# Mutating a nanobody against a TfoX domain protein

The target is the TfoX N-terminal domain-containing protein from a Cytophagales bacterium.

Target sequence: MTSPSEVLASIAEQQPDVYKLGKTFGNPCLKLVSTNKVPVMAREASIVLKLPQETINMLLKEEGNRMYIPMTGKPMKEWLEVPDTYAHRWEALIGEATAFIQTS

Starting nanobody, numbered sequentially: QVQLVESGGGLVQAGGSLRLSCAASGRSISTYVMGWFRQAPGKERDIVAAISPDGRNTYYADSVKGRFTISRDNAKNTVYLQMNSLKPEDTAVYYCNAENLDFRTGKLEDSWGQGTQVTVSS

Here is the predicted structure of the unmutated complex.
């Protein structure tokens, strides 16, 4: 099983015109080259993504997906934490998050 | 733009203590998550500690937990790292970081200091 950080690093390596690898508080993340926006960050066993609310509502019906709570302690709208039990979906979700954040 | 300047680094014997300071200017740090990171030669820059804008939530890497304490004084626009029981493996350049991820837009604003060297001799 490829770790969350390895998935992000691989995507940035494969698509260097779109993404650059970065960090938020030591967590690997992808930054869009064009805007410096962050569609996704990696945690030890999950990724956190900015997604449309309708996508989040559907994913929250599945066990383990949860609203992201940053260090400030408040759940953030449009940010979902997706555990590695769903790692097979991560690349597709990252693409959706990327498309979403560019229209935000 | 927030500017960050670290101080307090130096050479210390194992078991000793140092207190790092990070003076911010240009903008208040009261809305930023502040952090300390370190980078040893040939290694990636790794998080050491972080503290929420209001100071109520902290994070520590396992390797420093119980030995290091992060704190902030928003009135003085300054962040501190108290480092106790220092070990040779704590030797690194220590960087102060201010980050604000705007969760509404996804835009990341971050700033880094130039770093301060900490060397722990055995």
């Amino acid at each position: 099983m490829t770790s969350p950080s390895e998935v992000l690093a691989s995507i940035a390596e494969q698509q260097p015109d779109v993404y650059k690898l970065g960090k938020t508080f030591g967590n690997p993340c992808l930054k869009l080259v064009s805007t410096n926006k962050v569609p996704v960050m990696a945690r030890e066993a999950s990724i956190v993504l900015k997604l449309p609310q309708e996508t989040i509502n559907m994913l929250l019906k599945e066990e383990g997906n949860r609203m992201y709570i940053p260090m400030t302690g408040k759940p953030m709208k449009e940010w979902l934490e997706v555990p590695d039990t769903y790692a097979h979906r991560w690349e597709a979700l990252i693409g959706e998050a990327t498309a979403f954040i560019q229209t935000s | 733009q927030v500017q960050l300047v670290e101080s307090g680094g130096g050479l210390v014997q194992a078991g000793g203590s140092l207190r790092l300071s990070c003076a911010a200017s240009g903008r208040s740090i009261s809305t930023y998550v502040m952090g300390w990171f370190r980078q040893a030669p040939g290694k990636e820059r790794d998080i050491v500690a972080a503290i929420s804008p209001d100071g109520r939530n902290t994070y520590y890497a396992d390797s420093v937990k119980g030995r290091f304490t992060i704190s902030r004084d928003n009135a003085k626009n300054t962040v501190y790292l108290q480092m106790n029981s220092l070990k040779p493996e704590d030797t690194a350049v220590y960087y102060c970081n201010a980050e604000n991820l705007d969760f509404r837009t996804g835009k990341l604003e971050d700033s880094w200091g130039q770093g301060t060297q900490v060397t722990v001799s055995s």

All structures and binding effects here are computed predictions, not measurements.

## Trial 1: p.Thr105Ser/p.Leu108Val

In the binder's CDR3 loop, Thr105 grazes the target, while Leu108 rests on target Thr24 and Val38 and hydrogen-bonds through its backbone to Asn36. What happens if both shrink, to serine and valine?

The variant is predicted to bind far worse, so the starting design remains the parent. No reliable complex emerges. Valine may be too short to replace leucine's packing, but neither mutation is tested alone.

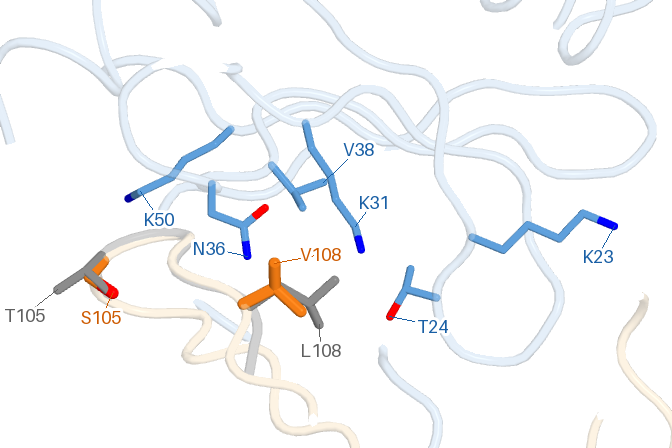
p.Thr105Ser/p.Leu108Val, with old side chains gray, new ones orange and target residues, including Thr24, Val38 and Lys50, blue. Dashes in these pictures mark polar contacts in a single prediction; some don't hold up in repeat predictions, and the text doesn't count them.

## Trial 2: p.Phe103Glu

CDR3's Phe103 lies against target Tyr68, Pro70, Met76 and Trp79, its backbone hydrogen-bonded to Trp79. Can a charged glutamate replace this ring?

Yes: the result is a predicted gain and becomes the parent. Glu103 keeps that backbone bond, adds another to target Lys50, packs against Met76 and Lys77, and hydrogen-bonds to the Lys77 backbone. Binder Leu101 now reaches target Trp79. The added polar bonds, in a region flanked by lysines, probably outweigh the lost aromatic packing.

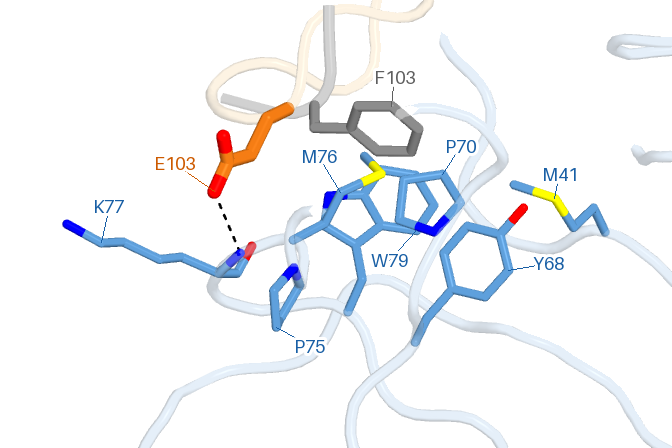
p.Phe103Glu among target Tyr68, Pro70, Met76, Lys77 and Trp79.

## Trial 3: p.Ala50Leu/p.Gly106Phe

Ala50 in CDR2 touches target Met71, and Gly106 in CDR3 forms a backbone-to-backbone hydrogen bond with target Val38. Is there room for leucine and phenylalanine?

A large predicted loss follows, and the parent stays. The binder cannot be placed with confidence, perhaps because added bulk crowds one or both sites.

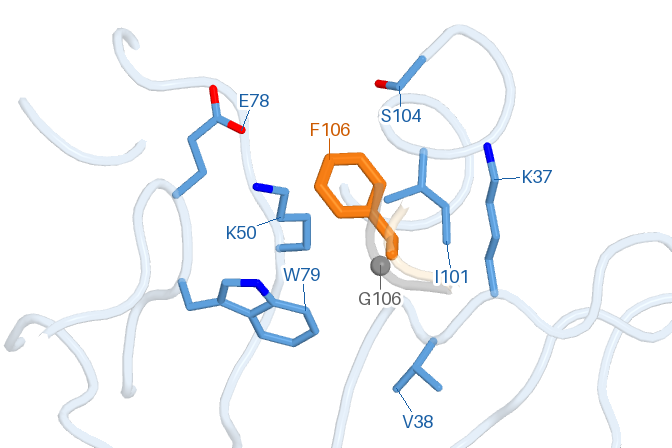
p.Gly106Phe near target Val38, Lys50 and Trp79.

## Trial 4: p.Ala50Met/p.Ile51Tyr/p.Ser52Ile

Within CDR2, Ala50 packs against target Met71, which Ile51 and Ser52 only brush. How do the larger methionine, tyrosine and isoleucine fare?

They are predicted to destabilize the complex greatly and are dropped. Met50 contacts target Phe25 and Met71, Tyr51 finds no steady partner, and Ile52 skims target Met71 and Thr72. Binder Glu103 loses its packing against target Lys77, suggesting that a bulkier CDR2 disturbs the fit elsewhere.

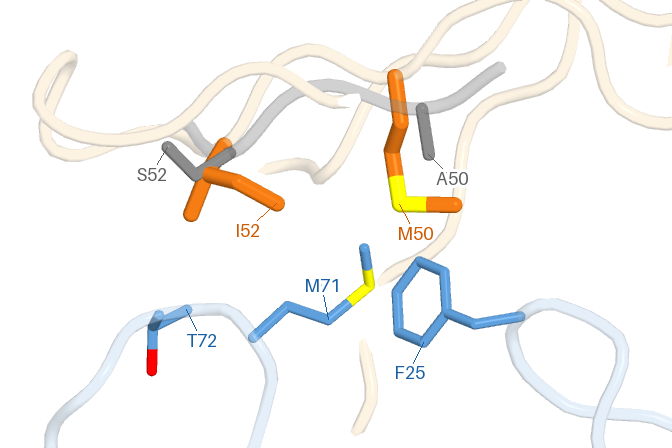
p.Ala50Met/p.Ser52Ile beside target Phe25, Met71 and Thr72.

## Trial 5: p.Val33Thr/p.Glu99Trp/p.Asp102Tyr

CDR1's Val33 contacts target Phe25 and Met71. In CDR3, Glu99 packs against target Thr24 and Phe25, hydrogen-bonding to Thr24 and the Phe25 backbone, while Asp102 grazes target Trp79. What do threonine, tryptophan and tyrosine bring?

This variant is predicted to bind better, and all three mutations are carried forward. Thr33 keeps valine's partners, and Tyr102 stays peripheral. Trp99 still bonds to target Thr24 and spreads across Thr24, Phe25 and Pro70.

Binder Asn97 and Asp110 now engage target Phe25, Leu101 trades target Val38 for Met41, and Leu108 loses its bond to target Asn36. The broad tryptophan ring may help, though its contribution is not isolated.

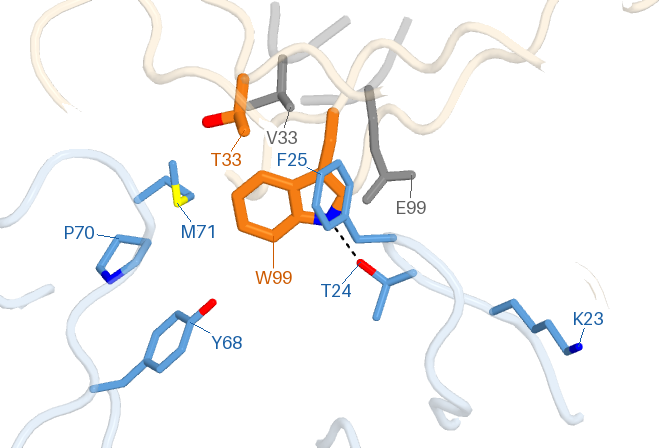
p.Val33Thr/p.Glu99Trp with target Thr24, Phe25, Pro70 and Met71.

## Trial 6: p.Gly106Phe

Binder Gly106 still pairs its backbone with that of target Val38. What does phenylalanine do here on its own?

The predicted effect is strongly negative, so glycine stays. No dependable binding arrangement is found. Lacking a side chain, glycine probably permits a close approach or a loop bend that phenylalanine cannot.

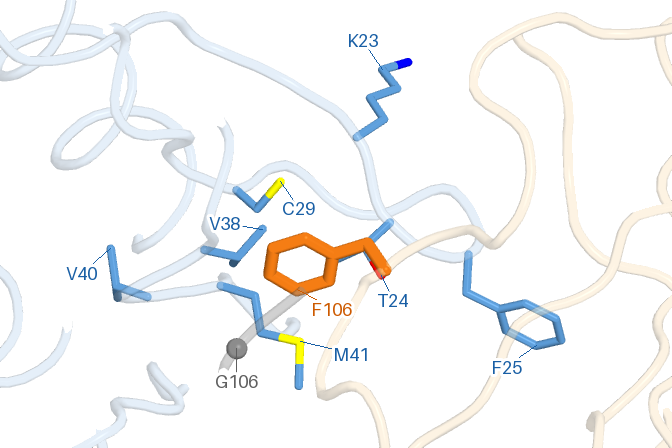
p.Gly106Phe laid onto the parent's pose, with target Thr24, Phe25, Val38 and Met41.

## Trial 7: p.Thr31Arg/p.Trp99Glu/p.Glu103Tyr

CDR1's Thr31 has no steady target contact, Trp99 covers target Thr24, Phe25 and Pro70, and Glu103 engages target Lys50, Met76, Lys77 and Trp79. What if they become arginine, glutamate and tyrosine?

The combination is predicted to bind much worse and is set aside. Arg31 finds no partner, Glu99 bonds to target Thr24 and Phe25, and Tyr103 occupies the original phenylalanine's patch without bonding to target Lys77. Binder Pro53, Asn97 and Leu101 also lose packing. Giving up Trp99, Glu103 or both is the likely cost.

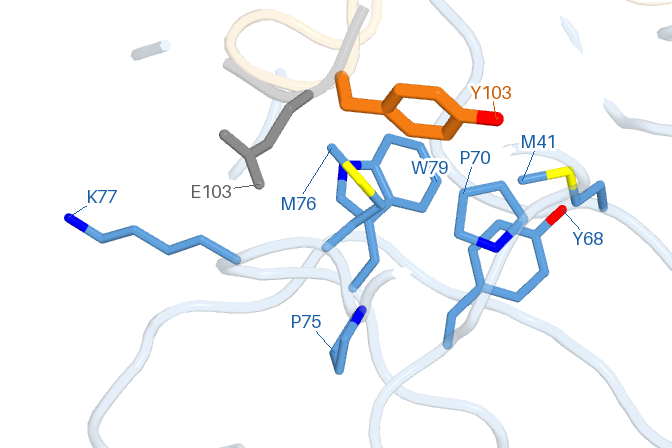
p.Glu103Tyr among target Tyr68, Pro70, Met76, Lys77 and Trp79.

## Trial 8: p.Glu103Leu

Binder Glu103 lies along target Met76 and Lys77 and bonds to the Lys77 backbone. Would a nonpolar leucine serve?

The swap brings a large predicted loss and is not kept. The model yields no trustworthy complex. Leucine's side chain cannot accept a hydrogen bond, which suggests that packing alone does not replace glutamate's role.

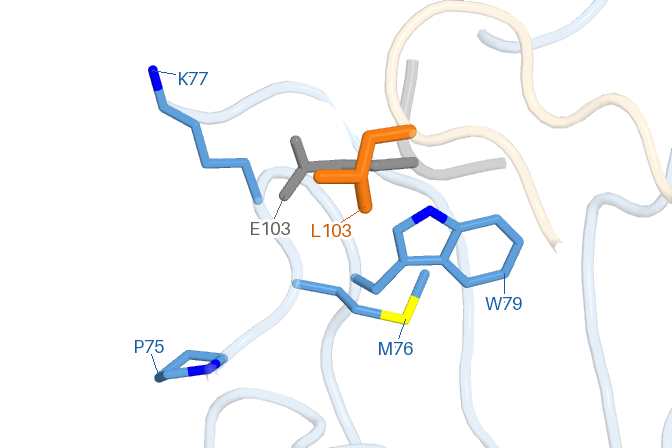
p.Glu103Leu beside target Pro75, Met76, Lys77 and Trp79.

## Trial 9: p.Thr31Ile/p.Asn100Leu

Neither Thr31 in CDR1 nor Asn100 in CDR3 touches the target consistently. Do hydrophobic isoleucine and leucine make a difference?

The predicted effect is positive, and this variant becomes the parent. Neither new residue makes steady contact, while Trp99 loses target Pro70 and Asp110 loses its bond to target Phe25. The contacts do not explain the gain.

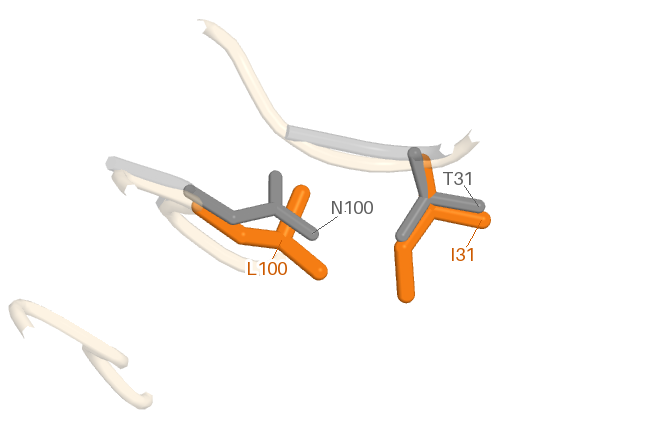
p.Thr31Ile/p.Asn100Leu, with no target residue close enough to draw.

## Trial 10: p.Tyr102Gln/p.Gly106Leu

In CDR3, Tyr102 brushes target Met76 and Trp79, and Gly106 bonds to target Val38. How do glutamine and leucine compare?

The pair is predicted to bind far worse, leaving the parent unchanged. Its placement on the target is uncertain. Trial 6 points to the loss of glycine, although Gln102 may contribute.

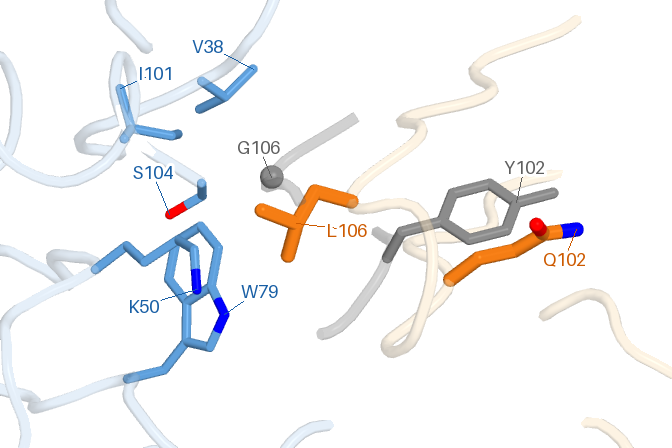
p.Tyr102Gln/p.Gly106Leu overlaid on the parent's pose, near target Val38, Lys50 and Trp79.

## Trial 11: p.Glu103Ser

Binder Glu103 reaches target Met76 and Lys77 while its backbone bonds to Lys50 and Trp79. Is a small, polar serine enough?

Serine is predicted to destabilize the complex markedly, so glutamate stays. The bonds to target Lys50 and Trp79 survive, but the Met76 and Lys77 contacts vanish, and binder Asn97 loses target Phe25. Serine seems too short to do the side chain's job.

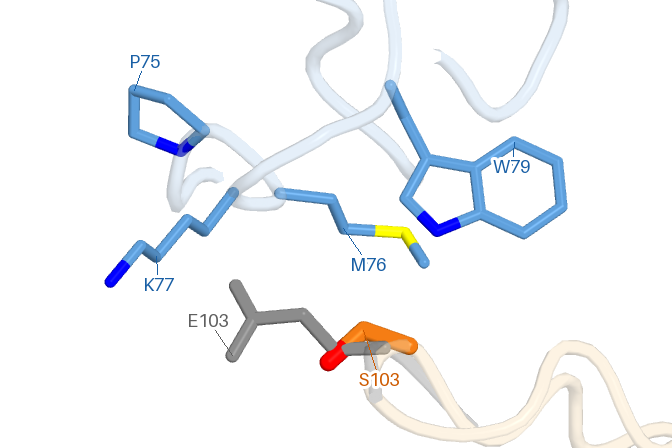
p.Glu103Ser with target Pro75, Met76, Lys77 and Trp79.

## Trial 12: p.Ser52Leu/p.Tyr59Ser/p.Leu108Trp

CDR2's Ser52 and Tyr59 both contact target Met71, and CDR3's Leu108 sits against target Thr24 and Val38. What follows from resizing them to leucine, serine and tryptophan?

The predicted loss is large, and none is retained. With no credible complex to inspect, crowding at 52 or 108 and removal of the Tyr59 ring are all possible causes.

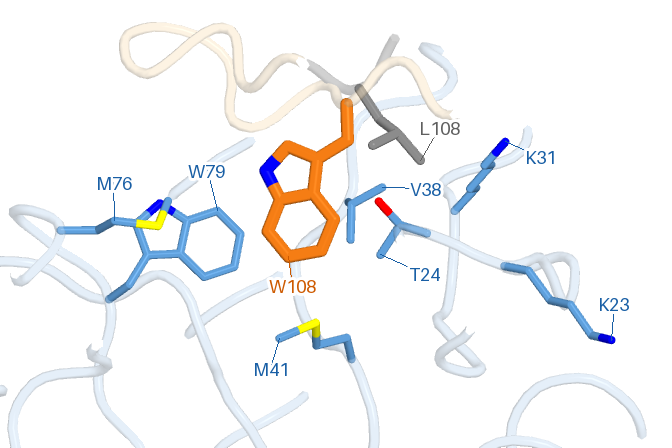
p.Leu108Trp near target Lys23, Thr24, Lys31 and Val38.

## Trial 13: p.Asp110Arg

CDR3's Asp110 only skims target Lys23, Thr24 and Phe25. Does reversing its charge with arginine matter?

The mutant is predicted to bind much worse and is discarded. The model cannot settle on a placement. Arginine may be repelled by target Lys23, or may simply be too long for this spot.

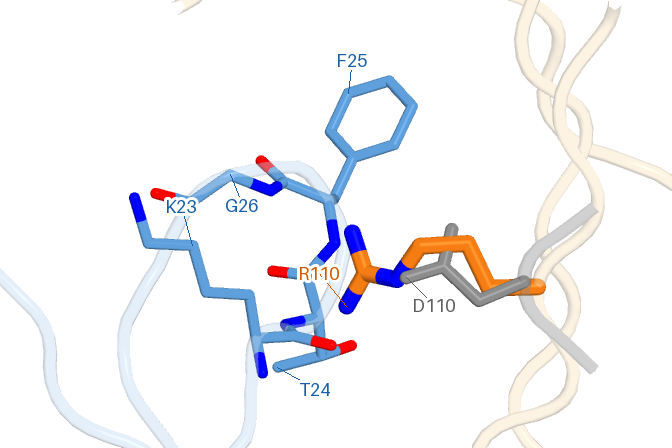
p.Asp110Arg laid onto the parent's pose, beside target Lys23, Thr24, Phe25 and Gly26.

## Trial 14: p.Tyr59Trp/p.Gly106Glu/p.Asp110Thr

Binder Tyr59 touches target Met71, Gly106 bonds to target Val38, and Asp110 grazes target Lys23 through Phe25. Can tryptophan, glutamate and threonine take their places?

Their predicted effect is strongly negative, and the parent stands. No convincing complex forms. Positions 106 and 110 have each proved sensitive alone, so either could be responsible.

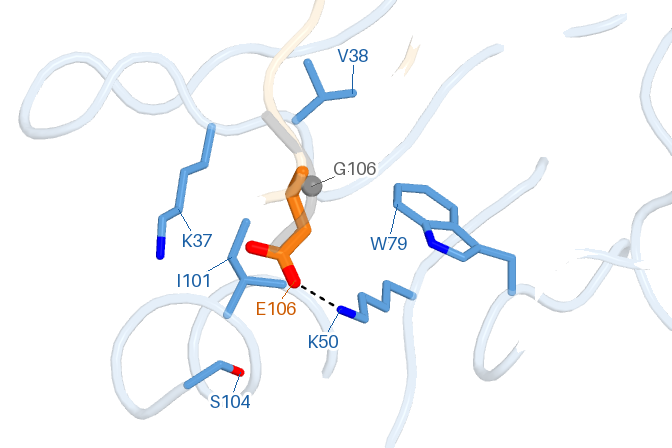
p.Gly106Glu near target Lys37, Val38 and Lys50.

## Trial 15: p.Ser52Asp/p.Arg104Lys/p.Lys107Asp

CDR2's Ser52 contacts target Met71. In CDR3, the Arg104 backbone bonds to target Lys50, and Lys107 brushes target Lys37. What do aspartate, lysine and aspartate change?

They produce a large predicted loss and are dropped. Lys104 keeps the backbone bond, and Asp107 packs against target Lys37. Asp52 moves to target Thr72, which binder Pro53 loses, while target Met71 loses Thr33's packing and Asn57's hydrogen bond. Placing a charge near that nonpolar methionine may be the problem.

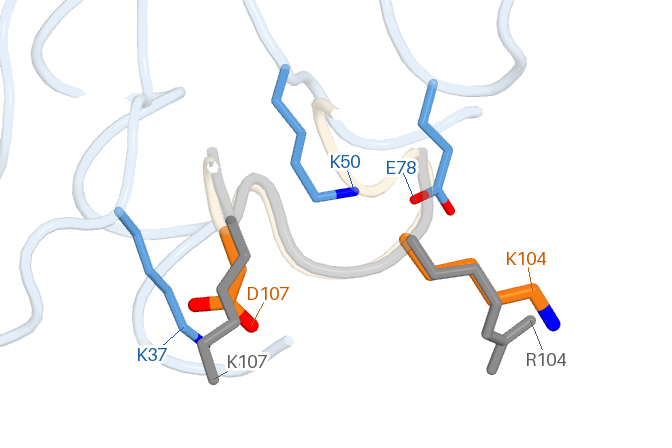
p.Arg104Lys/p.Lys107Asp with target Lys37, Lys50 and Glu78.

## Trial 16: p.Gly35Met/p.Leu101Ile/p.Gly106Leu

CDR1's Gly35 grazes target Phe25, CDR3's Leu101 nestles against target Met41, Met76 and Trp79, and Gly106 bonds to target Val38. Do methionine, isoleucine and leucine fit?

Together they are predicted to destabilize the complex severely, so the parent is kept. The binder has no reliable placement. Replacing Gly106 might suffice to explain this, but the other mutations cannot be cleared.

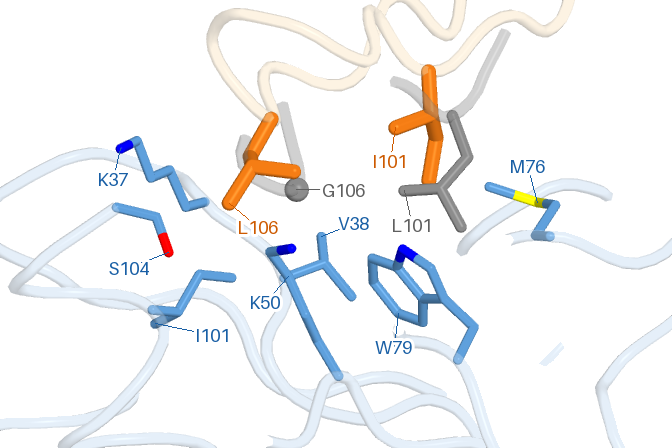
p.Leu101Ile/p.Gly106Leu overlaid on the parent's pose, with target Val38, Met76 and Trp79.

## Trial 17: p.Leu101Thr

Target Met41, Met76 and Trp79 form a hydrophobic patch under binder Leu101. How does threonine fare there?

It is predicted to bind far worse, and leucine stays. No well-defined complex results. Shorter and more polar, threonine probably covers this patch poorly.

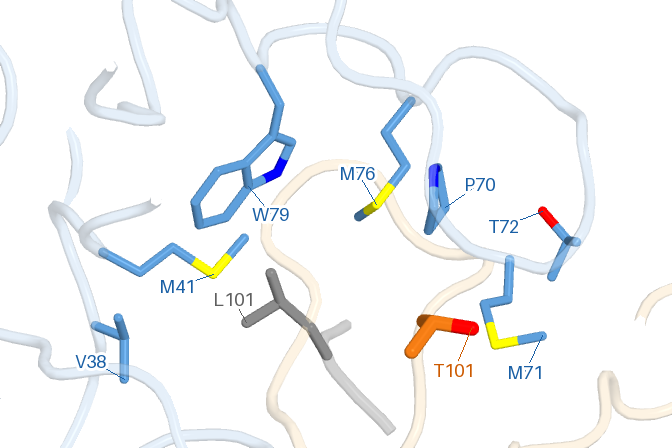
p.Leu101Thr laid onto the parent's pose, among target Met41, Met76 and Trp79.

## Trial 18: p.Glu103Asp/p.Gly106Met

Binder Glu103 bonds to the backbone of target Lys77, and Gly106 to that of target Val38. What if they become aspartate and methionine?

The outcome is a large predicted loss, and neither is adopted. The binding arrangement is unresolved. Aspartate keeps the charge with less reach, but the simultaneous loss of Gly106 prevents a verdict on it.

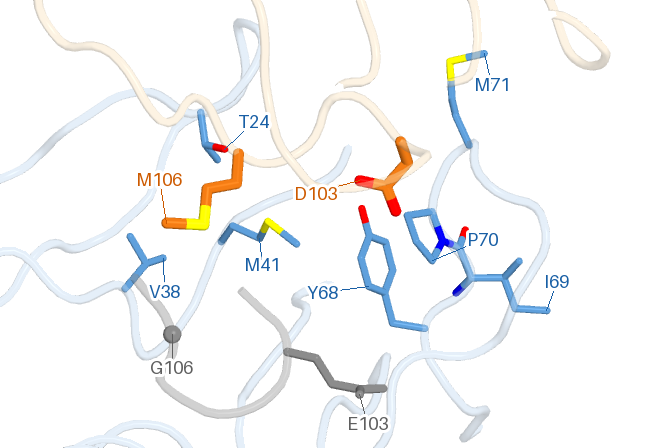
p.Glu103Asp/p.Gly106Met overlaid on the parent's pose, with target Val38, Met41, Tyr68 and Pro70.

## Trial 19: p.Trp99Glu/p.Glu103Tyr/p.Lys107Tyr

In CDR3, Trp99 covers target Thr24 and Phe25, Glu103 lies against target Met76 and Lys77, and Lys107 skims target Lys37. What comes of a glutamate and two tyrosines?

The predicted effect is strongly negative, so the parent remains. Glu99 and Tyr103 make the contacts seen in trial 7, and binder Pro53, Asn97 and Leu101 again lose packing. Tyr107 and the Leu108 backbone pick up target Asn36. The repeated pattern implicates the shared mutations at 99 and 103 without separating them.

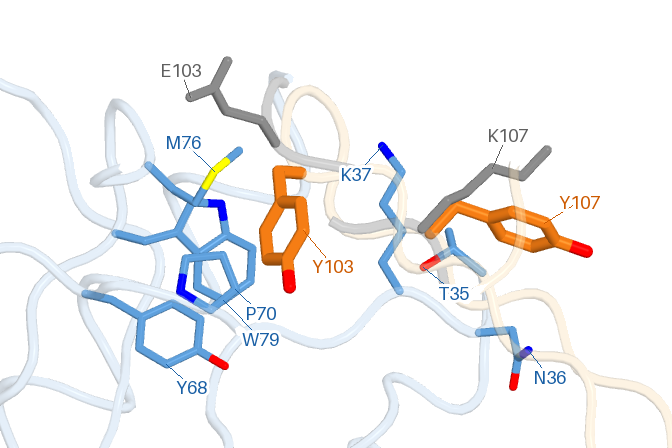
p.Glu103Tyr/p.Lys107Tyr with target Asn36, Lys37, Tyr68 and Trp79.

## The best design: p.Thr31Ile/p.Val33Thr/p.Glu99Trp/p.Asn100Leu/p.Asp102Tyr/p.Phe103Glu

The best design combines trials 2, 5 and 9. Its interface is modelled with confidence, and it is predicted to bind far better than the starting nanobody.

Final sequence: QVQLVESGGGLVQAGGSLRLSCAASGRSISIYTMGWFRQAPGKERDIVAAISPDGRNTYYADSVKGRFTISRDNAKNTVYLQMNSLKPEDTAVYYCNAWLLYERTGKLEDSWGQGTQVTVSS

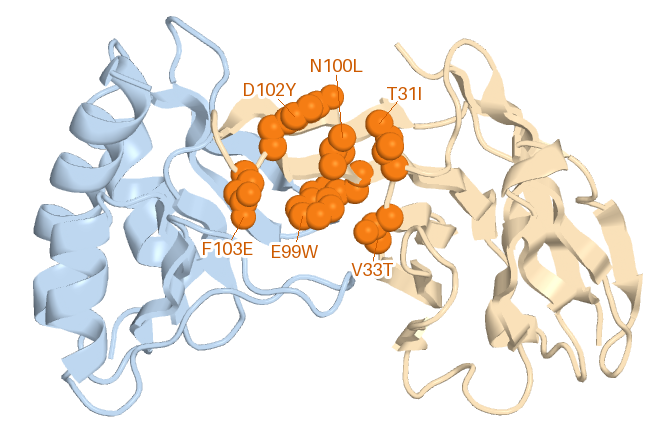
The final complex, with the target pale blue, the binder pale orange and side chains that differ from the start as orange spheres.

## What this target wants from a binder

The predictions favor a CDR3 that combines backbone hydrogen bonds, from positions 103, 104 and 106, with well-fitted side chains. Single mutations give the firmest guidance. Position 103 prefers glutamate, apparently for its reach and its bond to the target Lys77 backbone. Position 101 favors hydrophobic leucine against target Met41, Met76 and Trp79. Position 106 favors glycine beside target Val38, and 110 prefers aspartate to arginine.

Target Thr24 and Phe25 are covered by binder Trp99, helped by Leu108 at Thr24 and by Asn97 and framework Phe37 and Ile47 at Phe25. Target Met71 is surrounded by the binder's small Thr33, Ala50 and Ser52, along with Asn57 and Tyr59. Preferences here are less certain, because these positions change only in combination or not at all.

The predictions argue against a side chain at 106, threonine at 101, arginine at 110, and nonpolar or very short residues at 103. More tentatively, they discourage extra bulk or charge around target Met71.